User: The target is TRAF-interacting protein with FHA domain-containing protein A, from Sorex.

Target sequence: MSYFEEADTEETVTCLQMTLYHPSQQQNEIFQSIKFYNREKLPSSEVVRFGRNSSICRYTFQDRQVSRVQFSLQLFKKFDSSVLSFEIKNMSKKTSLLVDNKELGYLNKMDLPYRCMVRFGDYQFLLEKEDGESLEFFETQFILSPKSLSQENNWPAQKPVPEDGSYSSWCTQDSSPLEMDENEF

Starting nanobody: QVQLQESGGGLVQAGGSLRLSCAASGNLFSIIYMGWYRQAPGKEREFVASINWKGKPDYADSVKGRFTISRDNAKNTVYLQMNSLKPEDTAVYYCAVFKLNSDEEGRLSFYWGQGTQVTVSS

Modelled complex:
């Protein structure tokens, strides 16, 4: 190891991009607690809860139709994989959680594909995972969709490939609306 | 506060064209999208087109290929070129701005224009 140099040993982290839509999102109350376009780094050991209860949930929605804990994400490593996977679990007794075409009742769970549509009530979440090398951390990023995502849920469960083939760095922070202070267009 | 002024609506025959404009003024920091929604009588307001802060357009399926959204950054104005208009395009068209608040992590604020009527006769 005496002559060994590792100039590019920085670990990449798994990124979960979550594109949100709700037909009432223009009323700007239901997503008030969500910080859009913000990249948040979390330990992979965290059970990430989504719901109305801000004392328990990492991500909260100001909507009385959302359960106190609506669903959770938990990361794990499959036996023969070098990357993290996500397990989703419905925590709501009142609403089913739809993952693409599969309906999850209370406490039912499944492994998430690389790209899937998660729905409950009128909420739509398009989840897209980009693998990273780290097993200790991952990142989340919320994106707001101006339109319903319903017609885009037909993709099979596979590792995502960008449509133009020039993949990328959509989880890499090059710019965001919060970082552009001079150009308000 | 953001103020939005729409113009360009009117009456046109089917197959015709109109160009809508929306000029924005006020606090324009951290805009995510500018765009257009429409509402026909007795129907819910629906998305038509948007353009984000990187200049990427997006369209409802019902208008894709016929409508084009663009922006003029110098005028803080967004345009909707509507071609091959159909009677089902008849609606009040609303300009909308979705922006992040000025706090560090930003929360959403939504601003609407007063609307401009588009009527497509058969």
């Amino acid at each position: 190891m005496s002559y060994f140099e590792e100039a590019d040993t920085e670990e990449t982290v798994t990124c979960l991009q979550m594109t949100l839509y709700h037909p009432s999102q223009q009323q700007n109350e239901i997503f008030q607690s969500i910080k859009f376009y913000n990249r948040e780094k979390l330990p992979s050991s965290e059970v990430v809860r989504f719901g109305r209860n801000s004392s328990i949930c990492r991500y909260t929605f100001q909507d009385r139709q959302v359960s106190r804990v609506q669903f959770s994400l938990q990361l794990f490593k499959k036996f023969d994989s070098s990357v993290l996977s996500f397990e989703i679990k419905n925590m709501s007794k009142k609403t089913s959680l739809l993952v693409d075409n599969k309906e999850l009742g209370y406490l039912n769970k499944m492994d998430l594909p690389y790209r899937c549509m998660v729905r409950f009530g009128d909420y739509q979440f398009l989840l897209e995972k980009e693998d990273g090398e780290s097993l200790e951390f991952f990142e989340t990023q919320f994106i707001l969709s101006p339109k319903s995502l319903s017609q885009e849920n037909n993709w099979p469960a596979q590792k995502p490939v960008p449509e133009d083939g020039s993949y990328s760095s959509w989880c890499t922070q090059d710019s965001s609306p919060l970082e552009m202070d001079e150009n308000e267009f | 506060q953001v103020q939005l002024q729409e113009s360009g609506g009117g009456l046109v025959q089917a197959g015709g064209s109109l160009r809508l404009s929306c000029a924005a003024s006020g606090n324009l920091f951290s805009i995510i999208y500018m765009g257009w929604y429409r509402q026909a009588p007795g129907k819910e307001r629906e998305f038509v087109a948007s353009i984000n802060w990187k200049g990427k357009p997006d369209y409802a399926d019902s208008v894709k290929g016929r409508f084009t959204i663009s922006r003029d950054n110098a005028k803080n104005t967004v345009y909707l070129q509507m071609n091959s208009l159909k009677p089902e395009d008849t609606a009040v068209y609303y300009c909308a701005v979705f922006k992040l608040n000025s706090d560090e992590e930003g929360r959403l604020s939504f601003y609407w224009g007063q609307g401009t009527q588009v009527t497509v006769s058969s």

Model: All structures here are computer models, and the effects on binding are predicted from them rather than measured.

User: Numbering each chain sequentially, what do Tyr33Ala in the binder's CDR1 and Trp53Ser in CDR2 do?

Model: Predicted affinity falls sharply. Tyr33 hydrogen-bonds to the target's Leu144 backbone and rests on Pro146, while Trp53 lies against target Tyr37, Pro177 and Met180. The variant has no reliable pose. Losing so much nonpolar surface is a likely cause, though the two effects cannot be separated.

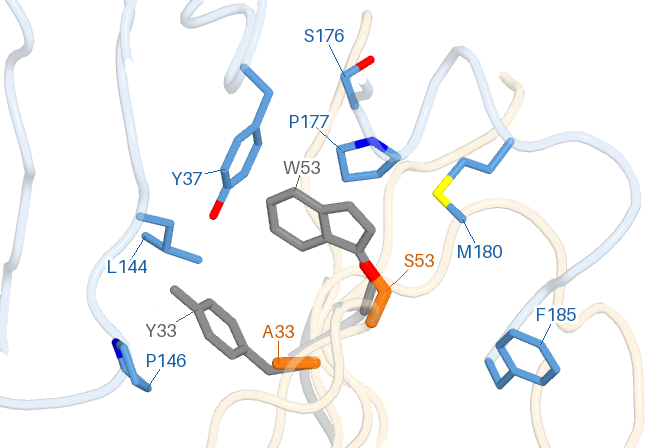
Tyr33Ala and Trp53Ser on the earlier pose near target Tyr37, Pro146 and Pro177, with old side chains gray, new ones orange and target residues blue. Here and below, any dashes link polar atoms that lie close in one sampled model; a bond that most other predictions lack is treated as absent in the text.

User: What about Leu28Met with Tyr33Arg, both in CDR1?

Model: The pair is predicted to be strongly deleterious. Leu28 only grazes target Glu184, so suspicion falls on the charged arginine replacing a ring beside target Pro146. The variant cannot be placed with confidence, leaving that an inference.

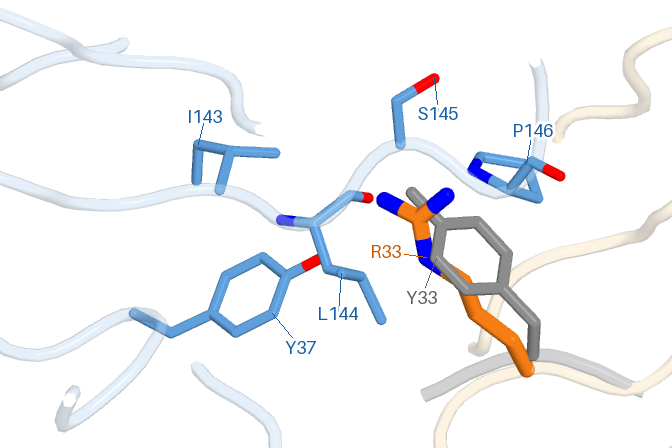
Tyr33Arg on the earlier pose, near target Leu144 and Pro146.

User: And Glu105Trp in CDR3?

Model: It is predicted to be neutral. Glu105 brushes target Lys35 and Leu178; the pose shifts, and tryptophan merely brushes Lys35, apparently finding nowhere to bury its ring. The starting nanobody remains the working design.

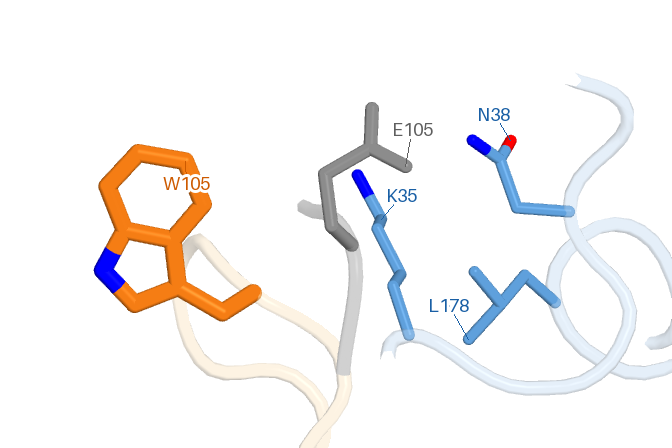
Glu105Trp near target Lys35 and Leu178.

User: What does Phe110Thr do in CDR3?

Model: Predicted affinity falls. Phe110 sits against target Gln25, Gln26, Asn28 and Leu144, whereas the smaller threonine hardly reaches Gln26. A new contact between binder Phe29 and target Glu182 seems insufficient to compensate.

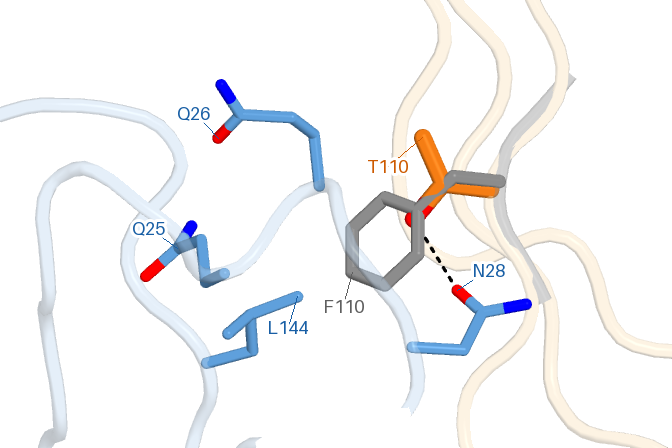
Phe110Thr near target Gln25, Gln26, Asn28 and Leu144.

User: How does Phe98Tyr in CDR3 fare?

Model: It is predicted to improve binding, and this variant becomes the working design. The ring keeps its contacts with target Leu144 and Pro146, and tyrosine adds packing and hydrogen bonds with Gln25 and Gln26. Its hydroxyl plausibly suits this boundary between nonpolar residues and polar amides.

The pose also shifts: binder Ile32 meets target Leu144 as binder Phe110 leaves it, and the binder's framework Tyr37 hydrogen-bonds to target Gln26.

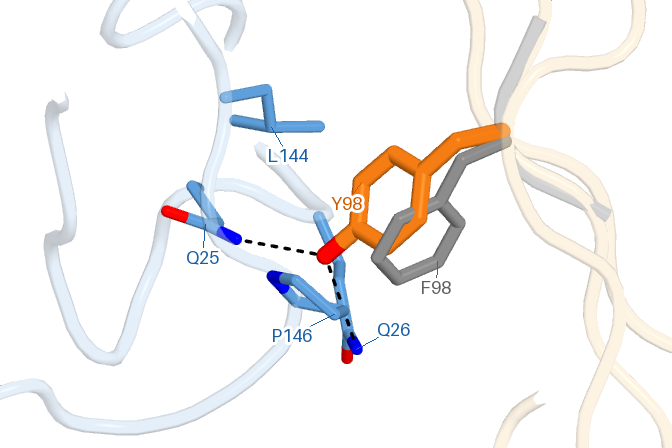
Phe98Tyr near target Gln25, Gln26, Leu144 and Pro146, with the old binder laid onto the new pose.

User: What happens with Tyr33Ile plus the CDR3 substitutions Glu105Pro and Gly106Ile?

Model: Predicted affinity rises, and all three enter the working design. Ile33 still touches target Pro146 but gives up the hydrogen bond to Leu144. Glu105, which in the current pose forms a salt bridge with target Lys35, becomes a proline with no lasting contact. Ile106 trades glycine's backbone hydrogen bond with target Phe36 for packing against Lys35 and Leu178. Binder Arg107 also loses its bond to the target's Gln32 backbone.

Added nonpolar contact, and perhaps a stiffer loop, may outweigh these polar losses, but no single substitution can be credited.

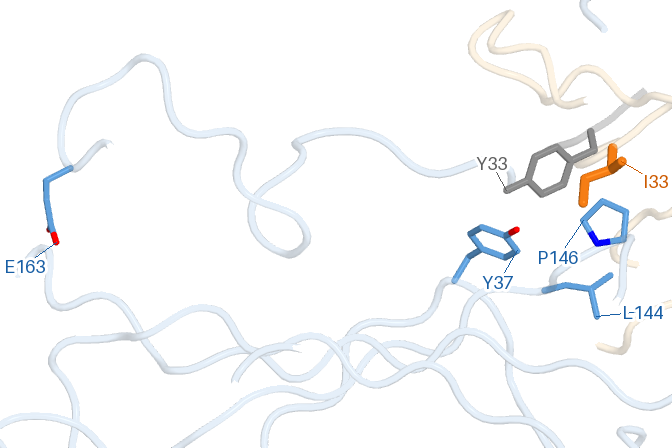
Tyr33Ile near target Tyr37, Leu144 and Pro146.

User: What about Tyr98Phe, Ile106Ala and Phe110Val together?

Model: They are predicted to impair binding severely. Phe98 loses the hydrogen bond to target Gln25 and retains only Leu144. Ala106 just skims target Ile34, Lys35 and Leu178. Val110 keeps target Gln26 and bonds through its backbone to Asn28, and binder Trp53 gains target Trp170, but the thinner CDR3 contacts probably matter more.

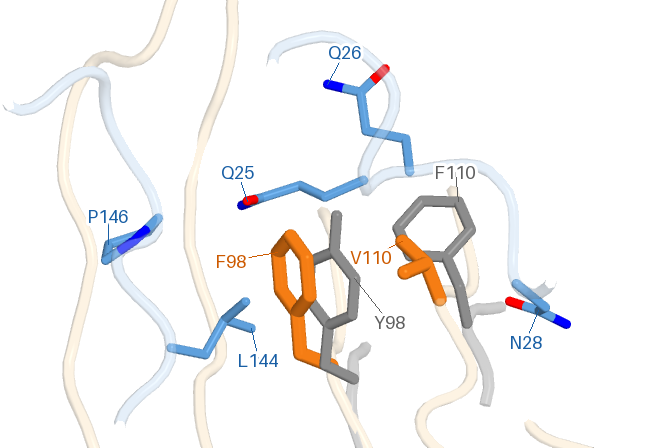
Tyr98Phe and Phe110Val near target Gln25, Gln26, Asn28 and Leu144.

User: And Ser30Arg in CDR1 with Ser109Leu in CDR3?

Model: This pair is predicted to be beneficial and joins the working design. Ser30 hydrogen-bonds to the target's Pro177 backbone; the longer arginine instead bonds to the Leu178 backbone and lies against that residue. Binder Phe29 gains target Asp181, while binder Ile51 loses target Phe185. Neither residue at position 109 steadily touches the target, so arginine is the likelier contributor, though it is not tested alone.

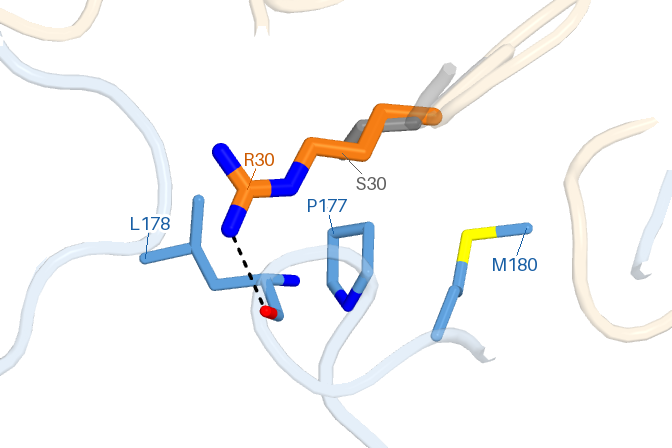
Ser30Arg near target Pro177, Leu178 and Met180.

User: What does Leu108Phe do in CDR3?

Model: Predicted affinity falls steeply. Like leucine, phenylalanine contacts target Phe36 and Leu144, and its backbone adds a hydrogen bond to Gln32. Binder Tyr37 gains a bond to target Gln26, while binder Ile32 loses target Leu144. These contacts do not explain so large a drop, although the bulkier ring might crowd the site.

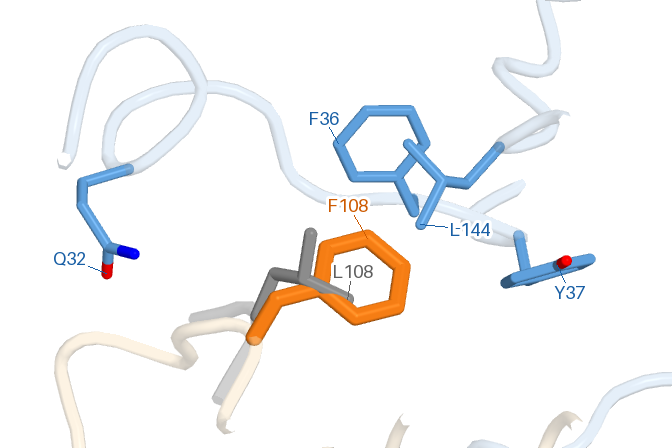
Leu108Phe near target Gln32, Phe36 and Leu144.

User: How about Trp53Ser with Leu100Phe and Phe110Thr in CDR3?

Model: The combination is predicted to be highly deleterious. In the working design, Trp53 covers target Tyr37, Pro177 and Met180, Leu100 meets target Leu178, and Phe110 meets target Gln26. No dependable pose emerges for the variant. Phe110Thr is unfavorable alone in the starting design, and removing the tryptophan may compound that.

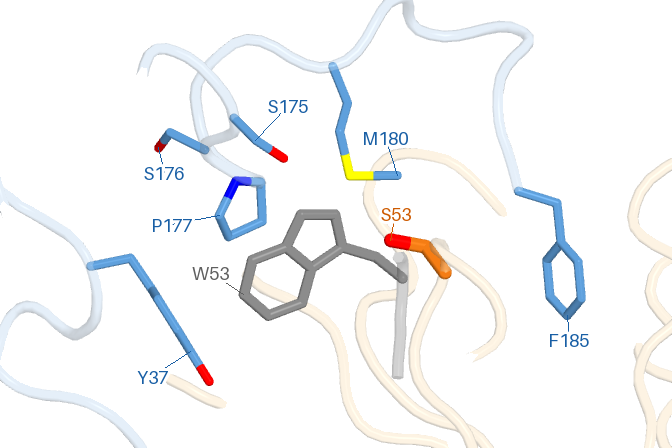
Trp53Ser on the earlier pose, near target Tyr37, Pro177 and Met180.

User: What follows from Tyr98Gln with Leu108Arg?

Model: Predicted affinity falls a long way. Tyr98 and Leu108 both press on target Leu144, within a nonpolar patch that includes Phe36 and Pro146. The variant adopts a different pose: Gln98 touches target Phe4, and Arg108 bonds to the target's Glu10 backbone and forms a salt bridge with Glu133. The original patch probably accommodates these polar replacements poorly.

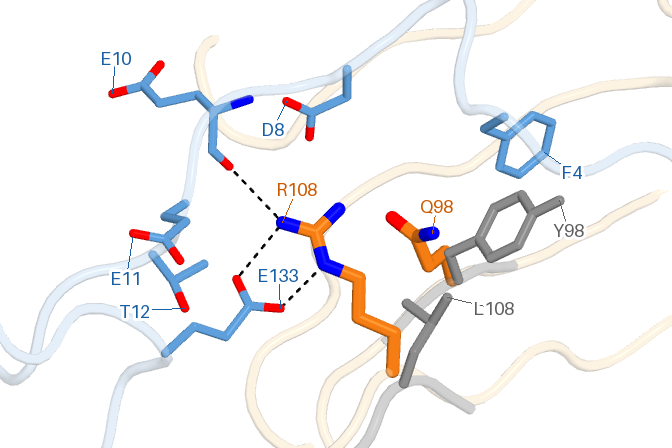
Tyr98Gln and Leu108Arg near target Phe4, Glu10 and Glu133, with the old binder laid onto the new pose.

User: And Ser50Phe in CDR2, together with Trp53Gln and Leu100Phe?

Model: These are predicted to impair binding greatly. Phe50 touches target Pro146 as serine does, but Gln53 holds none of tryptophan's contacts, and position 100 moves from target Leu178 to Phe36. In the shifted pose, binder Phe29 leaves target Asp181 and Glu182, and Arg30 loses its bond to target Leu178. Binder Tyr37 and Arg107 gain contacts with target Gln26 and Gln32, respectively, but the looser hold on the target's C-terminal stretch seems to dominate.

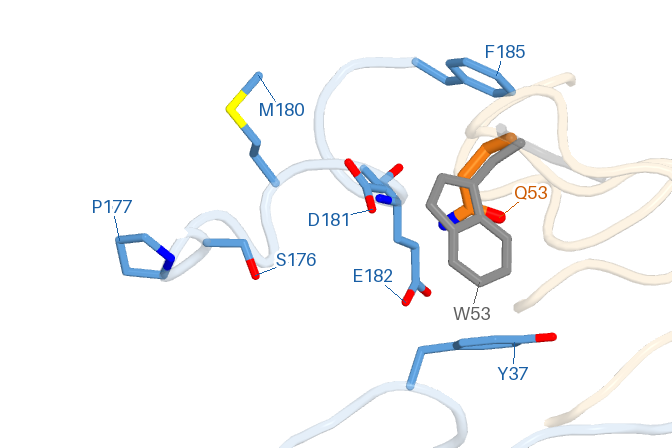
Trp53Gln near target Tyr37, Pro177 and Met180.

User: What do Phe29Val and Ile32Ser do in CDR1?

Model: Predicted affinity falls sharply. Phe29 lies along target Asp181 and Glu182, and Ile32 spans target Tyr37, Leu144 and Pro177. The variant's placement is uncertain, but a shorter valine and a small, polar serine would plausibly leave those surfaces uncovered.

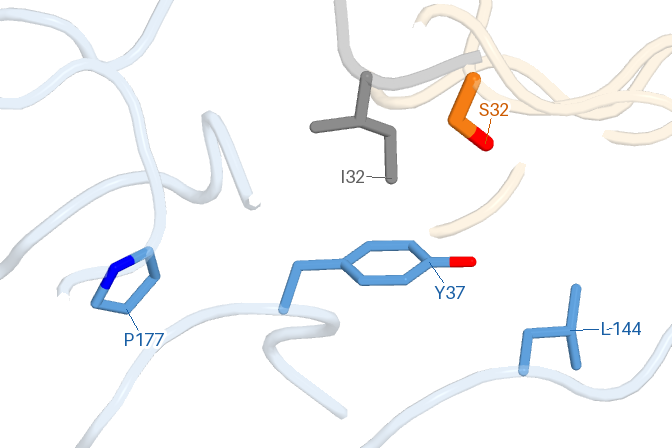
Ile32Ser near target Tyr37, Leu144 and Pro177.

User: What about Arg30Met with Leu108Tyr?

Model: This variant is predicted to be strongly deleterious. It has no trustworthy pose, so explanations are tentative. Methionine cannot reproduce arginine's side-chain hydrogen bond to target Leu178, and tyrosine, like phenylalanine, may fit less well than leucine against target Phe36 and Leu144.

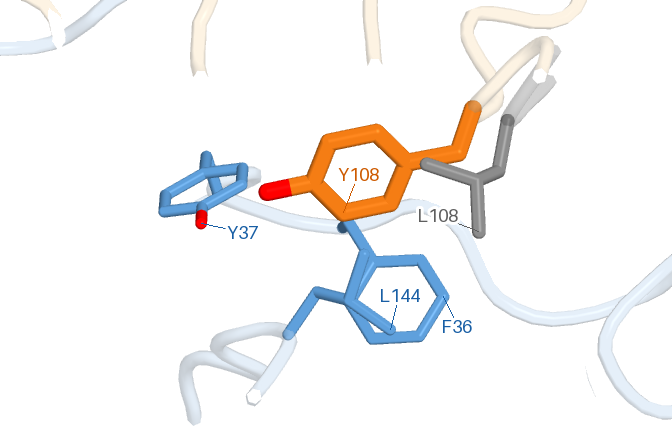
Leu108Tyr on the earlier pose, near target Phe36, Tyr37 and Leu144.

User: How does Asp58Met in CDR2 fare with Tyr98Phe?

Model: The pair is predicted to impair binding severely. Methionine lacks the charge for Asp58's salt bridge with target Lys147, and phenylalanine lacks the hydroxyl for bonding to target Gln25 and Gln26. Either loss could matter, and the modelled pose is too uncertain to show new contacts.

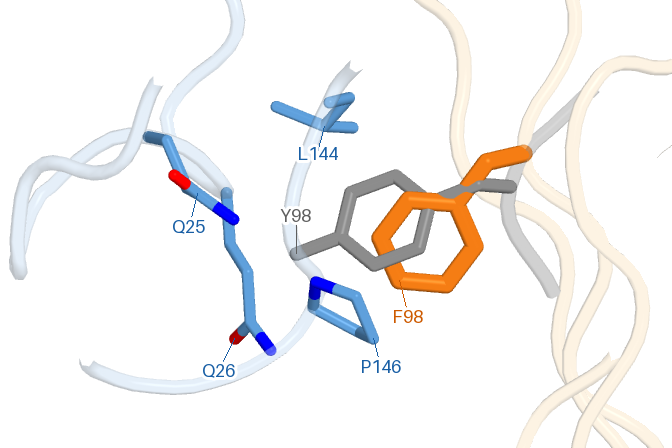
Tyr98Phe near target Gln25, Gln26, Leu144 and Pro146.

User: Which design is best overall?

Model: It is the working design carrying Ser30Arg, Tyr33Ile, Phe98Tyr, Glu105Pro, Gly106Ile and Ser109Leu. Its predicted affinity is far above the starting nanobody's, and its interface is modelled with confidence.

Final sequence: QVQLQESGGGLVQAGGSLRLSCAASGNLFRIIIMGWYRQAPGKEREFVASINWKGKPDYADSVKGRFTISRDNAKNTVYLQMNSLKPEDTAVYYCAVYKLNSDEPIRLLFYWGQGTQVTVSS

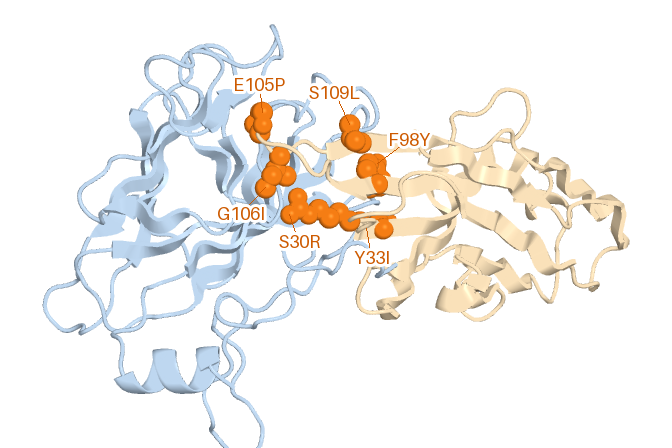
The final complex, with the target pale blue, the binder pale orange and side chains that differ from the start as orange spheres.

User: What does this target want from a binder?

Model: The predictions favor nonpolar packing supported by well-placed polar groups. The clearest gain is tyrosine at binder position 98, whose ring covers target Leu144 and Pro146 while its hydroxyl reaches Gln25 and Gln26. Leucine is preferred to phenylalanine at 108, against target Phe36 and Leu144, and phenylalanine to threonine at 110, beside target Gln26.

Evidence from combined substitutions is less direct. It favors large hydrophobic side chains along the target's C-terminal stretch, namely binder Phe29, Ile32, Trp53, Leu100 and Ile106. It also supports Arg30 reaching the target's Leu178 backbone and Asp58 pairing with target Lys147. Isoleucine suffices at binder position 33, and 105 tolerates varied side chains.

The predictions argue against shrinking the main hydrophobic anchors or making them polar, removing the hydroxyl at 98, and placing an aromatic ring or a positive charge at 108.